# Designing a minibinder against cytochrome c4

A threonine on a helix of cytochrome c4, from Burkholderiaceae, sits at the heart of this binding site, offering a methyl group for packing and a hydroxyl and backbone carbonyl for hydrogen bonds. The binder is a helical protein of 65 residues. All structures and binding effects here are computed, and would need experiments to confirm them.

Target sequence: MIGPRSVNMLRAGLRPLSVAALVGFASTCHAQSAANVQDTADGAESPFIATCVACHGALGAGTVTGGPRLAGKDPDYLAHALSMFKAGTRRSAVMQTVALTLSDSEIRELATFFSKQDPPLAEGAPPQQSLVLAGKQLAETGTGSDIPACFSCHAAGGKGNGARFPSIAGEPAAFVVARLHEFQARAKGKTPAPGTMTAVAATLNDAQIEAVAAYLSVTGP

Starting binder: MISERELERLLGPEHAASYRALPPAARAAFYAWFGQPAHFRRLRRILATRDGRRLVSAVFRELSQ

Predicted complex (target, then binder):
């Protein structure tokens, strides 16, 4: 008999490099976010928003250490994601704890604010060009009948299509890797419904995940 | 802002030790969020339940890596 699924999924999905990145993520975000918020968002002076950018980068750009990009995402997607963290149906100890401190009106305020932002991509070392090219091919074309093109659902350039298919352009590579592994873990021992990210992630191997993550991280939103 | 001493008091001895052991930037980020009065009050409610205390323990494990 398999051990507790939720505990193992939490540990497996969060323990690899993405959990280790949280410490460096917080350190980097704190120093840069304070300066960048003052420089780039003259009207966004709420300490509430500034604290989000400590982990998610200036104006929600994302961080190379794995804080996902919030900027430009569909506001209903962002509100729903925060509500899932608050309910515990989407797992992340940090975001669950943050979301538990938010009221429903604060969730809507944050979702609306970040949905309207368009900051530059998070800075980082450029990925290897061969990975970027392989990832581009997967995102734009897929692999025939096996792996659907990412942009067939997430729209051209990964810019998103409503709340169901959030933007993926410009997502930090570390976050994309971690998120796809979470979907793969969810797929284990199941036949995921077609058209879901659980089904898509189940078709990918680690090399393909790294390639698409590299490509998305440098794709302009 | 709620004082850091008051935050540590709310966390209790075990969680306060974990908080103090965080890397300085992670500790500062935690305090920046939960030192705000509204978030401090909600953290108090989280810590009042067993599941909430487990969640906060997991936060410290994630931030320590």
């Amino acid at each position: 008999m398999i051990g507790p699924r939720s505990v193992n999924m939490l540990r497996a999905g969060l323990r690899p490099l993405s959990v280790a990145a949280l410490v460096g993520f917080a350190s980097t975000c704190h120093a840069q976010s304070a300066a960048n918020v003052q420089d780039t968002a003259d009207g966004a002076e709420s300490p509430f928003i500034a604290t989000c950018v400590a982990c998610h980068g200036a104006l929600g750009a994302g961080t190379v250490t794995g804080g996902p990009r919030l900027a430009g995402k569909d506001p209903d997607y962002l509100a729903h994601a925060l509500s899932m963290f608050k309910a515990g149906t989407r797992r992340s100890a940090v975001m669950q704890t943050v979301a538990l401190t938010l009221s429903d009106s604060e969730i809507r305020e944050l979702a609306t604010f970040f949905s309207k932002q368009d900051p530059p991509l998070a800075e980082g070392a450029p990925p290897q060009q061969s990975l970027v090219l392989a990832g581009k091919q997967l995102a734009e074309t897929g692999t025939g009948s096996d792996i659907p093109a990412c942009f067939s659902c997430h729209a051209a350039g990964g810019k998103g299509n409503g709340a169901r298919f959030p933007s993926i352009a410009g997502e930090p590579a570390a976050f994309v890797v971690a998120r796809l592994h979470e979907f793969q873990a969810r797929a284990k021992g199941k036949t995921p419904a077609p058209g879901t990210m659980t089904a898509v992630a189940a078709t990918l191997n680690d090399a393909q995940i790294e390639a698409v993550a590299a490509y998305l991280s440098v794709t302009g939103p | 802002m709620i004082s850091e001493r008051e935050l540590e008091r709310l966390l209790g001895p075990e969680h306060a030790a974990s908080y103090r052991a965080l890397p300085p930037a992670a500790r500062a980020a935690f305090y920046a969020w939960f030192g705000q009065p509204a978030h401090f009050r909600r953290l108090r409610r989280i810590l009042a339940t067993r599941d909430g205390r487990r969640l906060v323990s997991a936060v410290f494990r994630e931030l320590s890596q």

That threonine is the target's Thr101, initially surrounded by the binder's Trp33, Phe34, His39 and Arg42. Nearby, the binder's fifth helix lies along target Ala93, Val94 and Thr97. Each variant is made from, and compared with, the best design so far, called the reference.

## 1. What do W33R and L55T do together?

Result: The pair is predicted to diminish binding. Binder Trp33 rests against target Phe48, Thr51, Val98 and Leu102 and hydrogen-bonds to Thr101, while binder Leu55 covers target Ala93, Gln96 and Thr97. The variant cannot be placed reliably. Both substitutions probably sacrifice nonpolar packing, but their effects cannot be separated.

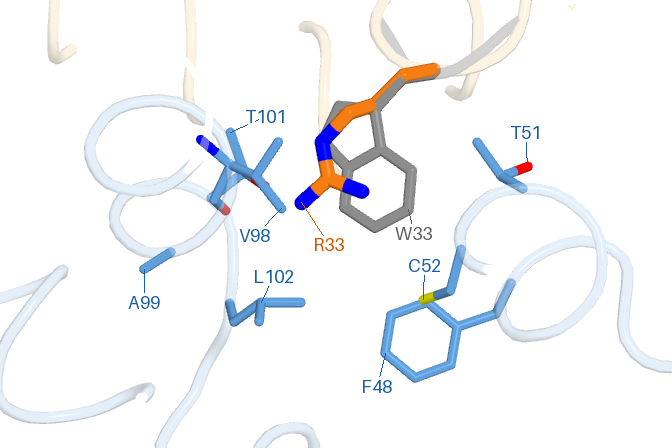
W33R overlaid on the reference pose, with the old side chain gray, the new one orange, and target residues including Phe48 and Thr101 blue. These views use one predicted model apiece and draw its polar contacts as dashes; some don't hold up in repeat predictions, and the text doesn't count them.

## 2. How does L63W fare?

Result: It comes out behind in the prediction. Leu63, just past the binder's fifth helix, touches target Val94. No dependable pose emerges with tryptophan, whose double ring may be too bulky here.

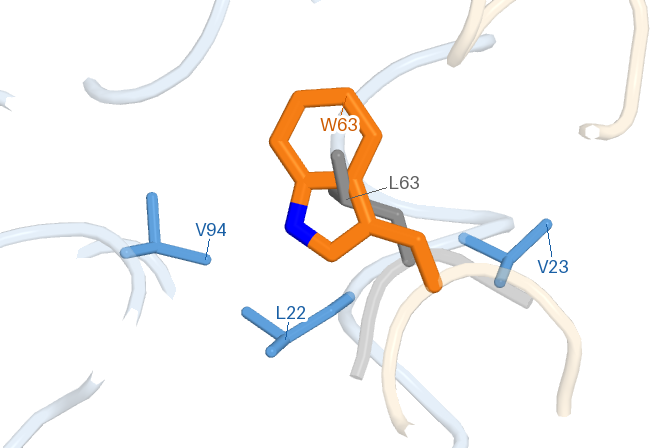
L63W overlaid on the reference pose, with target Leu22, Val23 and Val94.

## 3. What happens with E62F?

Result: Predicted binding diminishes. The binder's Glu62 lies against target Ala93 and Val94 and hydrogen-bonds to the Ala93 backbone. A phenylalanine side chain cannot form that bond, which may explain why this variant's placement is uncertain.

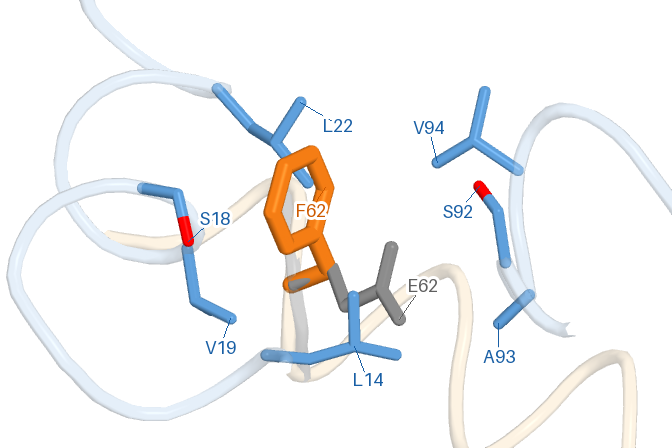
E62F overlaid on the reference pose, near target Ser92, Ala93 and Val94.

## 4. What comes of combining A28S, Q36L, R42W and E62I?

Result: The prediction puts this combination behind. Binder Ala28 has no lasting target contact, and Gln36 only grazes target Phe48 and Thr51. Binder Arg42 and Glu62 hydrogen-bond to the target backbone at Thr101 and Ala93, respectively. Losing those bonds is a plausible cause, though no substitution is isolated and the new pose is unresolved.

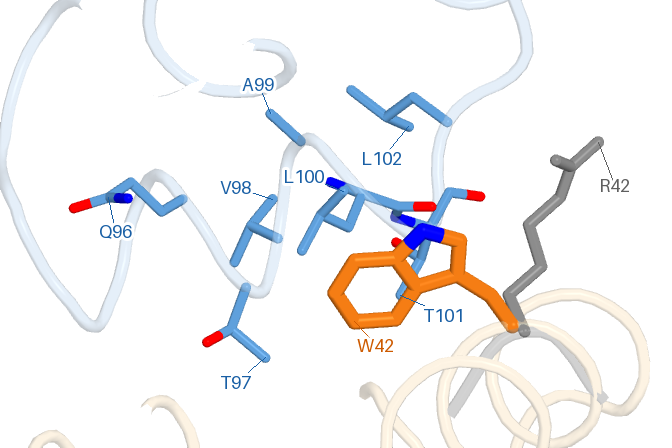
R42W overlaid on the reference pose, near target Leu100, Thr101 and Leu102.

## 5. How does E62N compare?

Result: This substitution is predicted to diminish binding, and yields no trustworthy pose. Asparagine is polar, but shorter than glutamate and uncharged. The bond to target Ala93 may therefore depend on reach or charge as well as polarity.

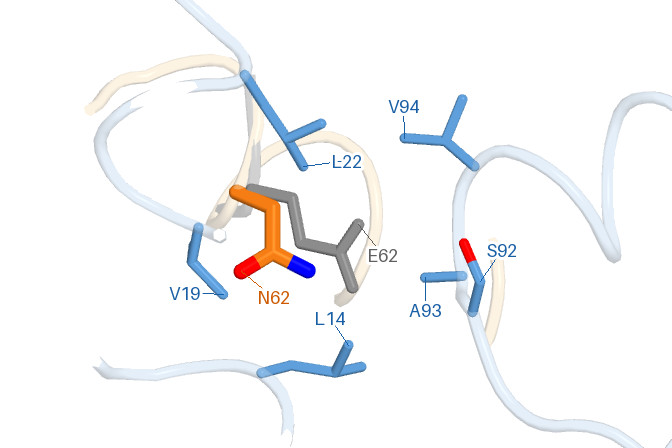
E62N overlaid on the reference pose, beside target Ala93 and Val94.

## 6. What is the effect of A38G with V59F?

Result: The pair is predicted to boost binding and becomes the reference. Binder position 38 makes no stable target contact before or after. Phe59, on the fifth helix, meets target Ala93, Val94 and Thr97 as valine did, perhaps covering these small side chains more fully. The binder also shifts, and its His39 gains a hydrogen bond to target Glu106. Either substitution could contribute.

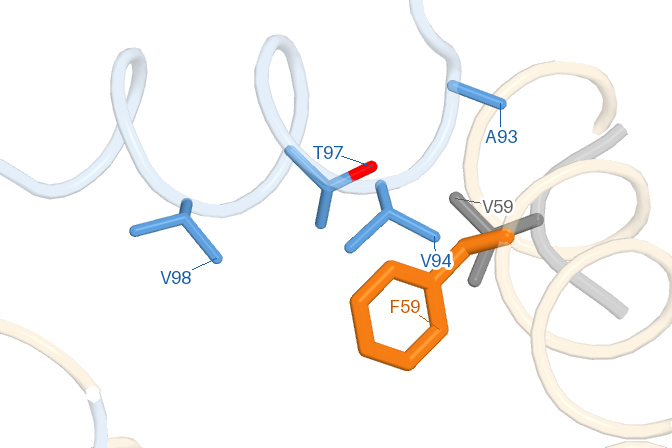
V59F with target Ala93, Val94, Thr97 and Val98.

## 7. What follows from E62D and L63Q?

Result: This variant comes out behind in the prediction. In the reference, binder Glu62 bonds to the backbone of target Ala93 and Val94, and binder Leu63 leans on Val94. The variant docks differently: its Asp62 backbone hydrogen-bonds to target Arg91, and its Gln63 to target Gln96. These polar contacts apparently do not repay the loss of the original fit.

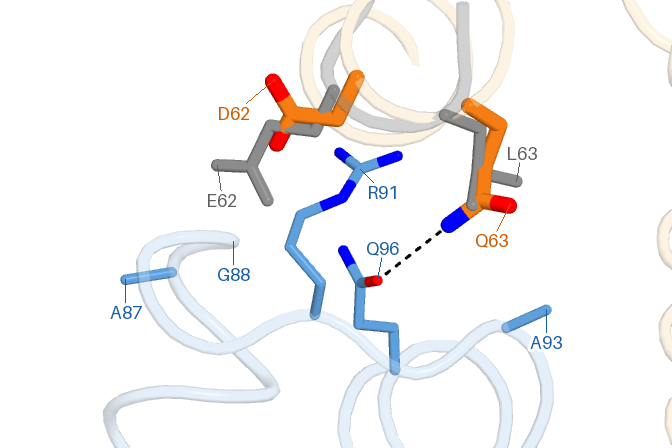
E62D and L63Q near target Arg91, Ala93 and Gln96, with the old binder overlaid on the new pose.

## 8. What does F34Y do?

Result: Binding is predicted to diminish. Phe34, on the binder's third helix, presses against target Thr97 and Thr101. Tyrosine keeps the Thr101 contact but exchanges packing at Thr97 for a hydrogen bond to its backbone. Stripping water from the hydroxyl may cost more than that bond returns.

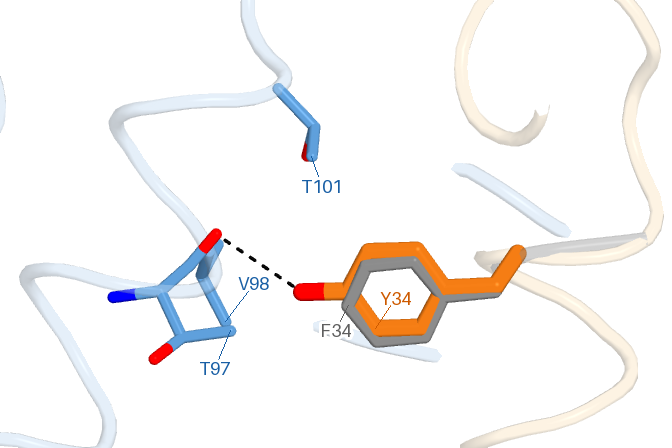
F34Y near target Thr97 and Thr101, with the old binder overlaid on the new pose.

## 9. How does R42F fare?

Result: It falls far behind in the prediction. Arg42, on the binder's fourth helix, touches target Thr101, bonds to its backbone and, in this reference, forms a salt bridge with target Glu106. Phenylalanine can supply neither polar interaction, a likely reason that no convincing pose remains.

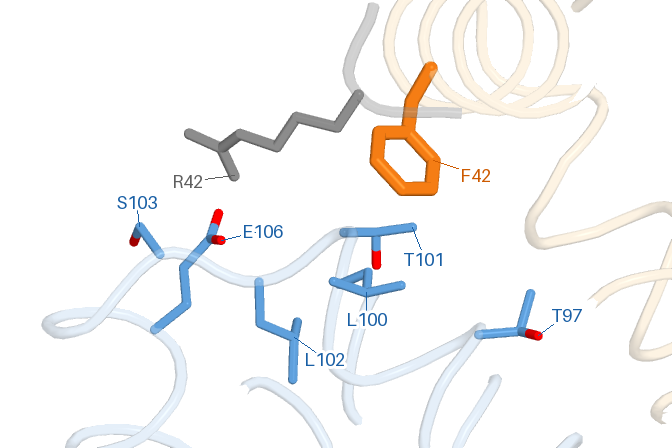
R42F with target Thr101, Leu102 and Glu106.

## 10. What changes with H39N?

Result: The substitution diminishes predicted binding. Binder His39 sits against target Phe48 and Thr101 and hydrogen-bonds to Glu106. In the shifted pose, asparagine merely brushes Thr101, suggesting that it is too small to span these partners.

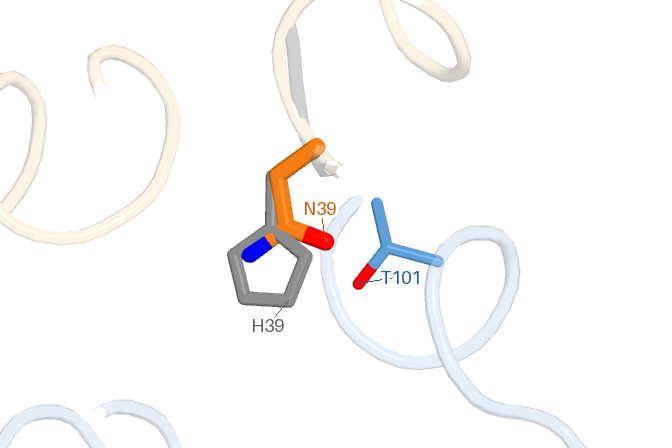
H39N beside target Thr101, with the old binder overlaid on the new pose.

## 11. What is the effect of L55A?

Result: Predicted binding diminishes sharply. Leu55, on the binder's fifth helix, stretches across target Ala93, Gln96 and Thr97. Alanine's lone methyl probably leaves that surface uncovered, and the binder has no well-defined placement.

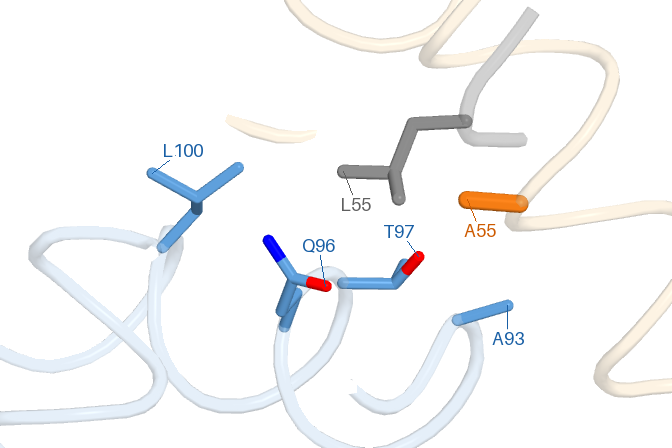
L55A with target Ala93, Gln96, Thr97 and Leu100.

## 12. How does L55S compare?

Result: The prediction places it far behind the reference, with no reliable pose. Serine's hydroxyl could in principle bond to target Gln96 or Thr97, but it seems a poor replacement for leucine's nonpolar bulk.

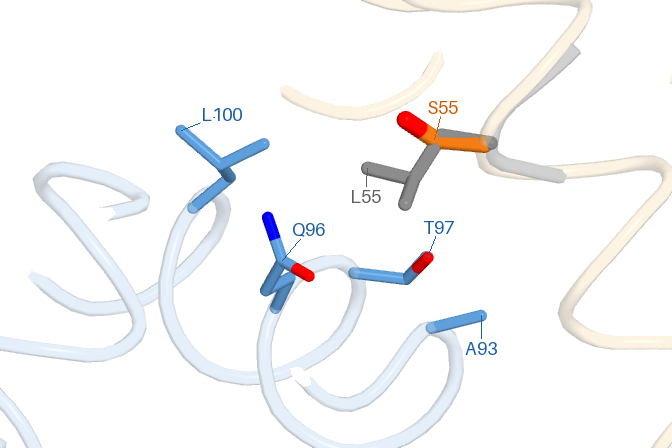
L55S overlaid on the reference pose, near target Ala93, Gln96 and Thr97.

## 13. What do A25M, A29L, W33S and A58Y do together?

Result: They are predicted to diminish binding greatly. Binder Ala25 has no regular target partner, Ala29 skims target Thr51 and Ala54, and binder Ala58 skims target Ala93. Removing the well-packed Trp33 ring is the likeliest cause, but the pose is uncertain and the enlarged alanine positions could also interfere.

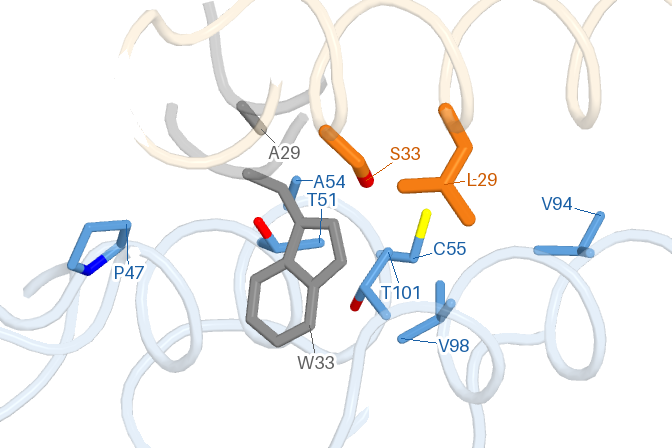
W33S and A29L with target residues including Thr51, Ala54 and Thr101.

## 14. What happens with A58S and F59P?

Result: The pair comes out far behind in the prediction and cannot be docked with confidence. Proline removes the ring covering target Ala93, Val94 and Thr97, and may distort the binder's fifth helix because it lacks a backbone NH. The part played by binder Ser58, where alanine only grazed the target, is unknown.

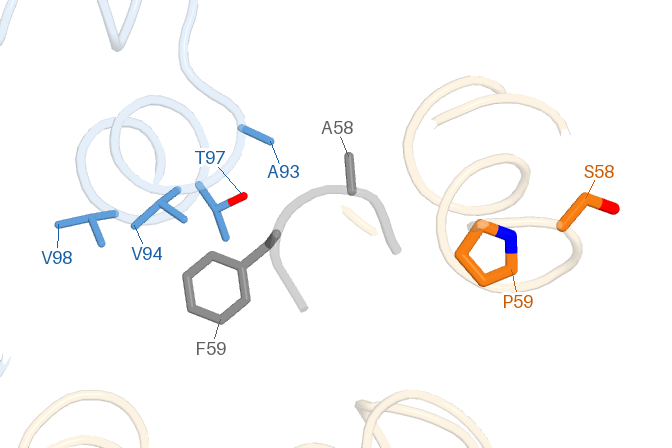
F59P and A58S overlaid on the reference pose, near target Ala93, Val94 and Thr97.

## 15. How do F34S and L55V fare?

Result: Together they strongly diminish predicted binding. Binder Phe34 and Leu55 both meet target Thr97, with the former extending to Thr101 and the latter to Ala93 and Gln96. Shrinking both presumably loosens the packing along this target helix, although no dependable pose shows how.

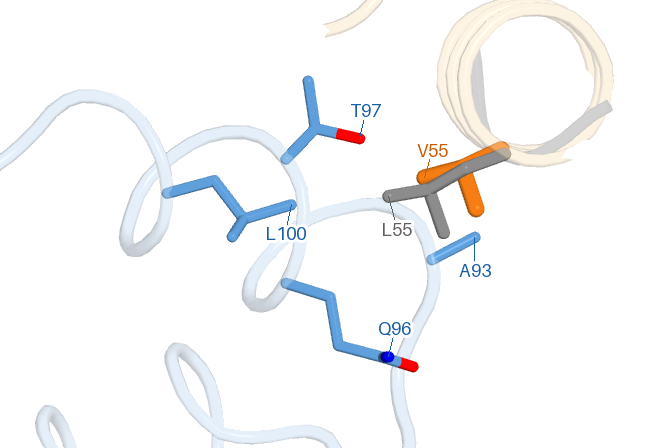
L55V overlaid on the reference pose, beside target Ala93, Gln96 and Thr97.

## 16. What does A29V do?

Result: It comes out ahead in the prediction and is carried forward. Ala29, on the binder's third helix, scarcely reaches target Thr51 and Ala54. With a shift in pose, valine settles against Ala54, so its extra methyl groups probably fill a gap at the interface edge.

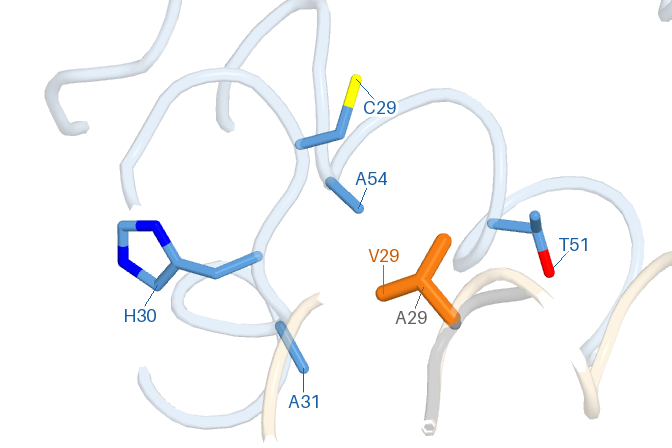
A29V near target Thr51 and Ala54, with the old binder overlaid on the new pose.

## 17. What changes with H39R?

Result: Arginine is predicted to boost binding and joins the reference. The pose adjusts, and binder Arg39 keeps histidine's contact with target Phe48. It trades packing at Thr101 for a bond to that residue's backbone, and the hydrogen bond to Glu106 for a salt bridge. Length and positive charge seem to suit this spot, consistent with the setback from the short, neutral asparagine.

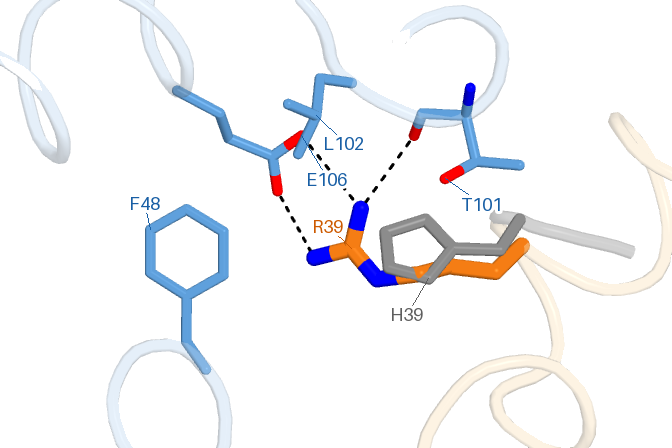
H39R with target Phe48, Thr101, Leu102 and Glu106.

## 18. What comes of combining A26Q, Y31F, A32R and S64P?

Result: The prediction puts this variant ahead, and all four substitutions are kept. Binder positions 26, 31 and 32 have no persistent target contact before or after, while Pro64 newly brushes target Thr65. As the pose shifts, binder Val29 gains packing against target Thr51, but binder Trp33 loses target Val98 and binder Glu62 loses target Val94. These contacts do not explain the gain.

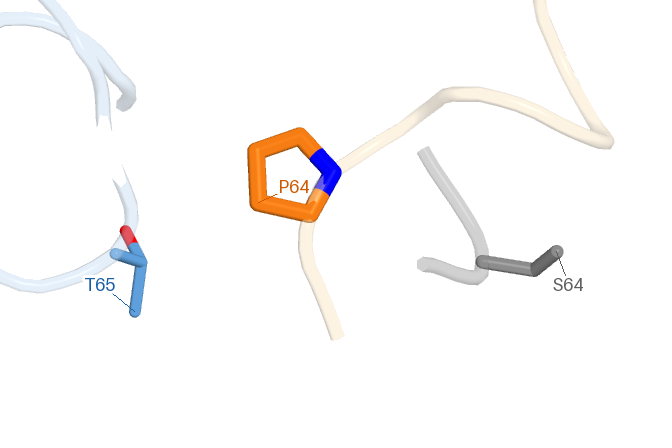
S64P beside target Thr65, with the old binder overlaid on the new pose.

## What does this target want from a binder?

Variant 18 is the best design overall, far ahead of the start in the prediction. It carries A26Q, A29V, Y31F, A32R, A38G, H39R, V59F and S64P, and its interface is modelled with confidence.

Final binder: MISERELERLLGPEHAASYRALPPAQRAVFFRWFGQPGRFRRLRRILATRDGRRLVSAFFRELPQ

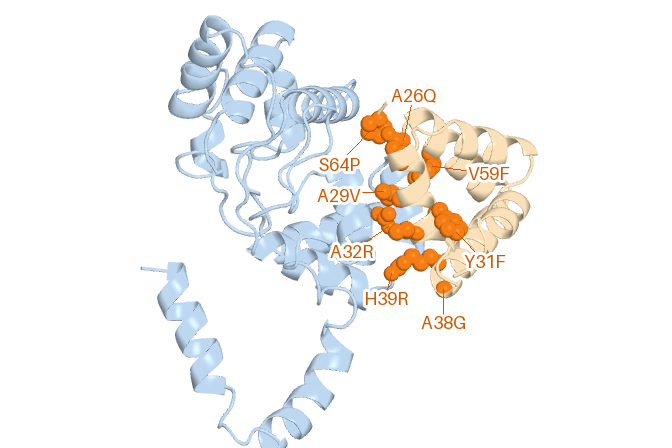
The final complex, with the target pale blue, the binder pale orange and side chains that differ from the start as orange spheres.

Around target Thr101, the predictions favor aromatic packing from binder Trp33 and Phe34, with the tryptophan also reaching target Phe48, Thr51 and Leu102. They favor arginine at binder positions 39 and 42. Both bond to the Thr101 backbone, and Arg39 pairs with target Glu106, although Arg42 ends up near the like charge of target Lys86.

Along the target helix from Ala93 to Thr97, the preferred binder residues are the sizeable nonpolar Leu55, Phe59 (introduced together with Gly38) and Leu63, plus Glu62 for a backbone hydrogen bond. Binder Val29 covers target Thr51 and Ala54, and binder Ile46, never varied, meets target Leu100.

The predictions argue against small residues at binder position 55, asparagine at 39, tyrosine at 34, phenylalanine at 42, tryptophan at 63 and each replacement tried for Glu62. Removing Trp33 or placing proline at 59 also looks unfavorable, though that evidence comes only from combined substitutions.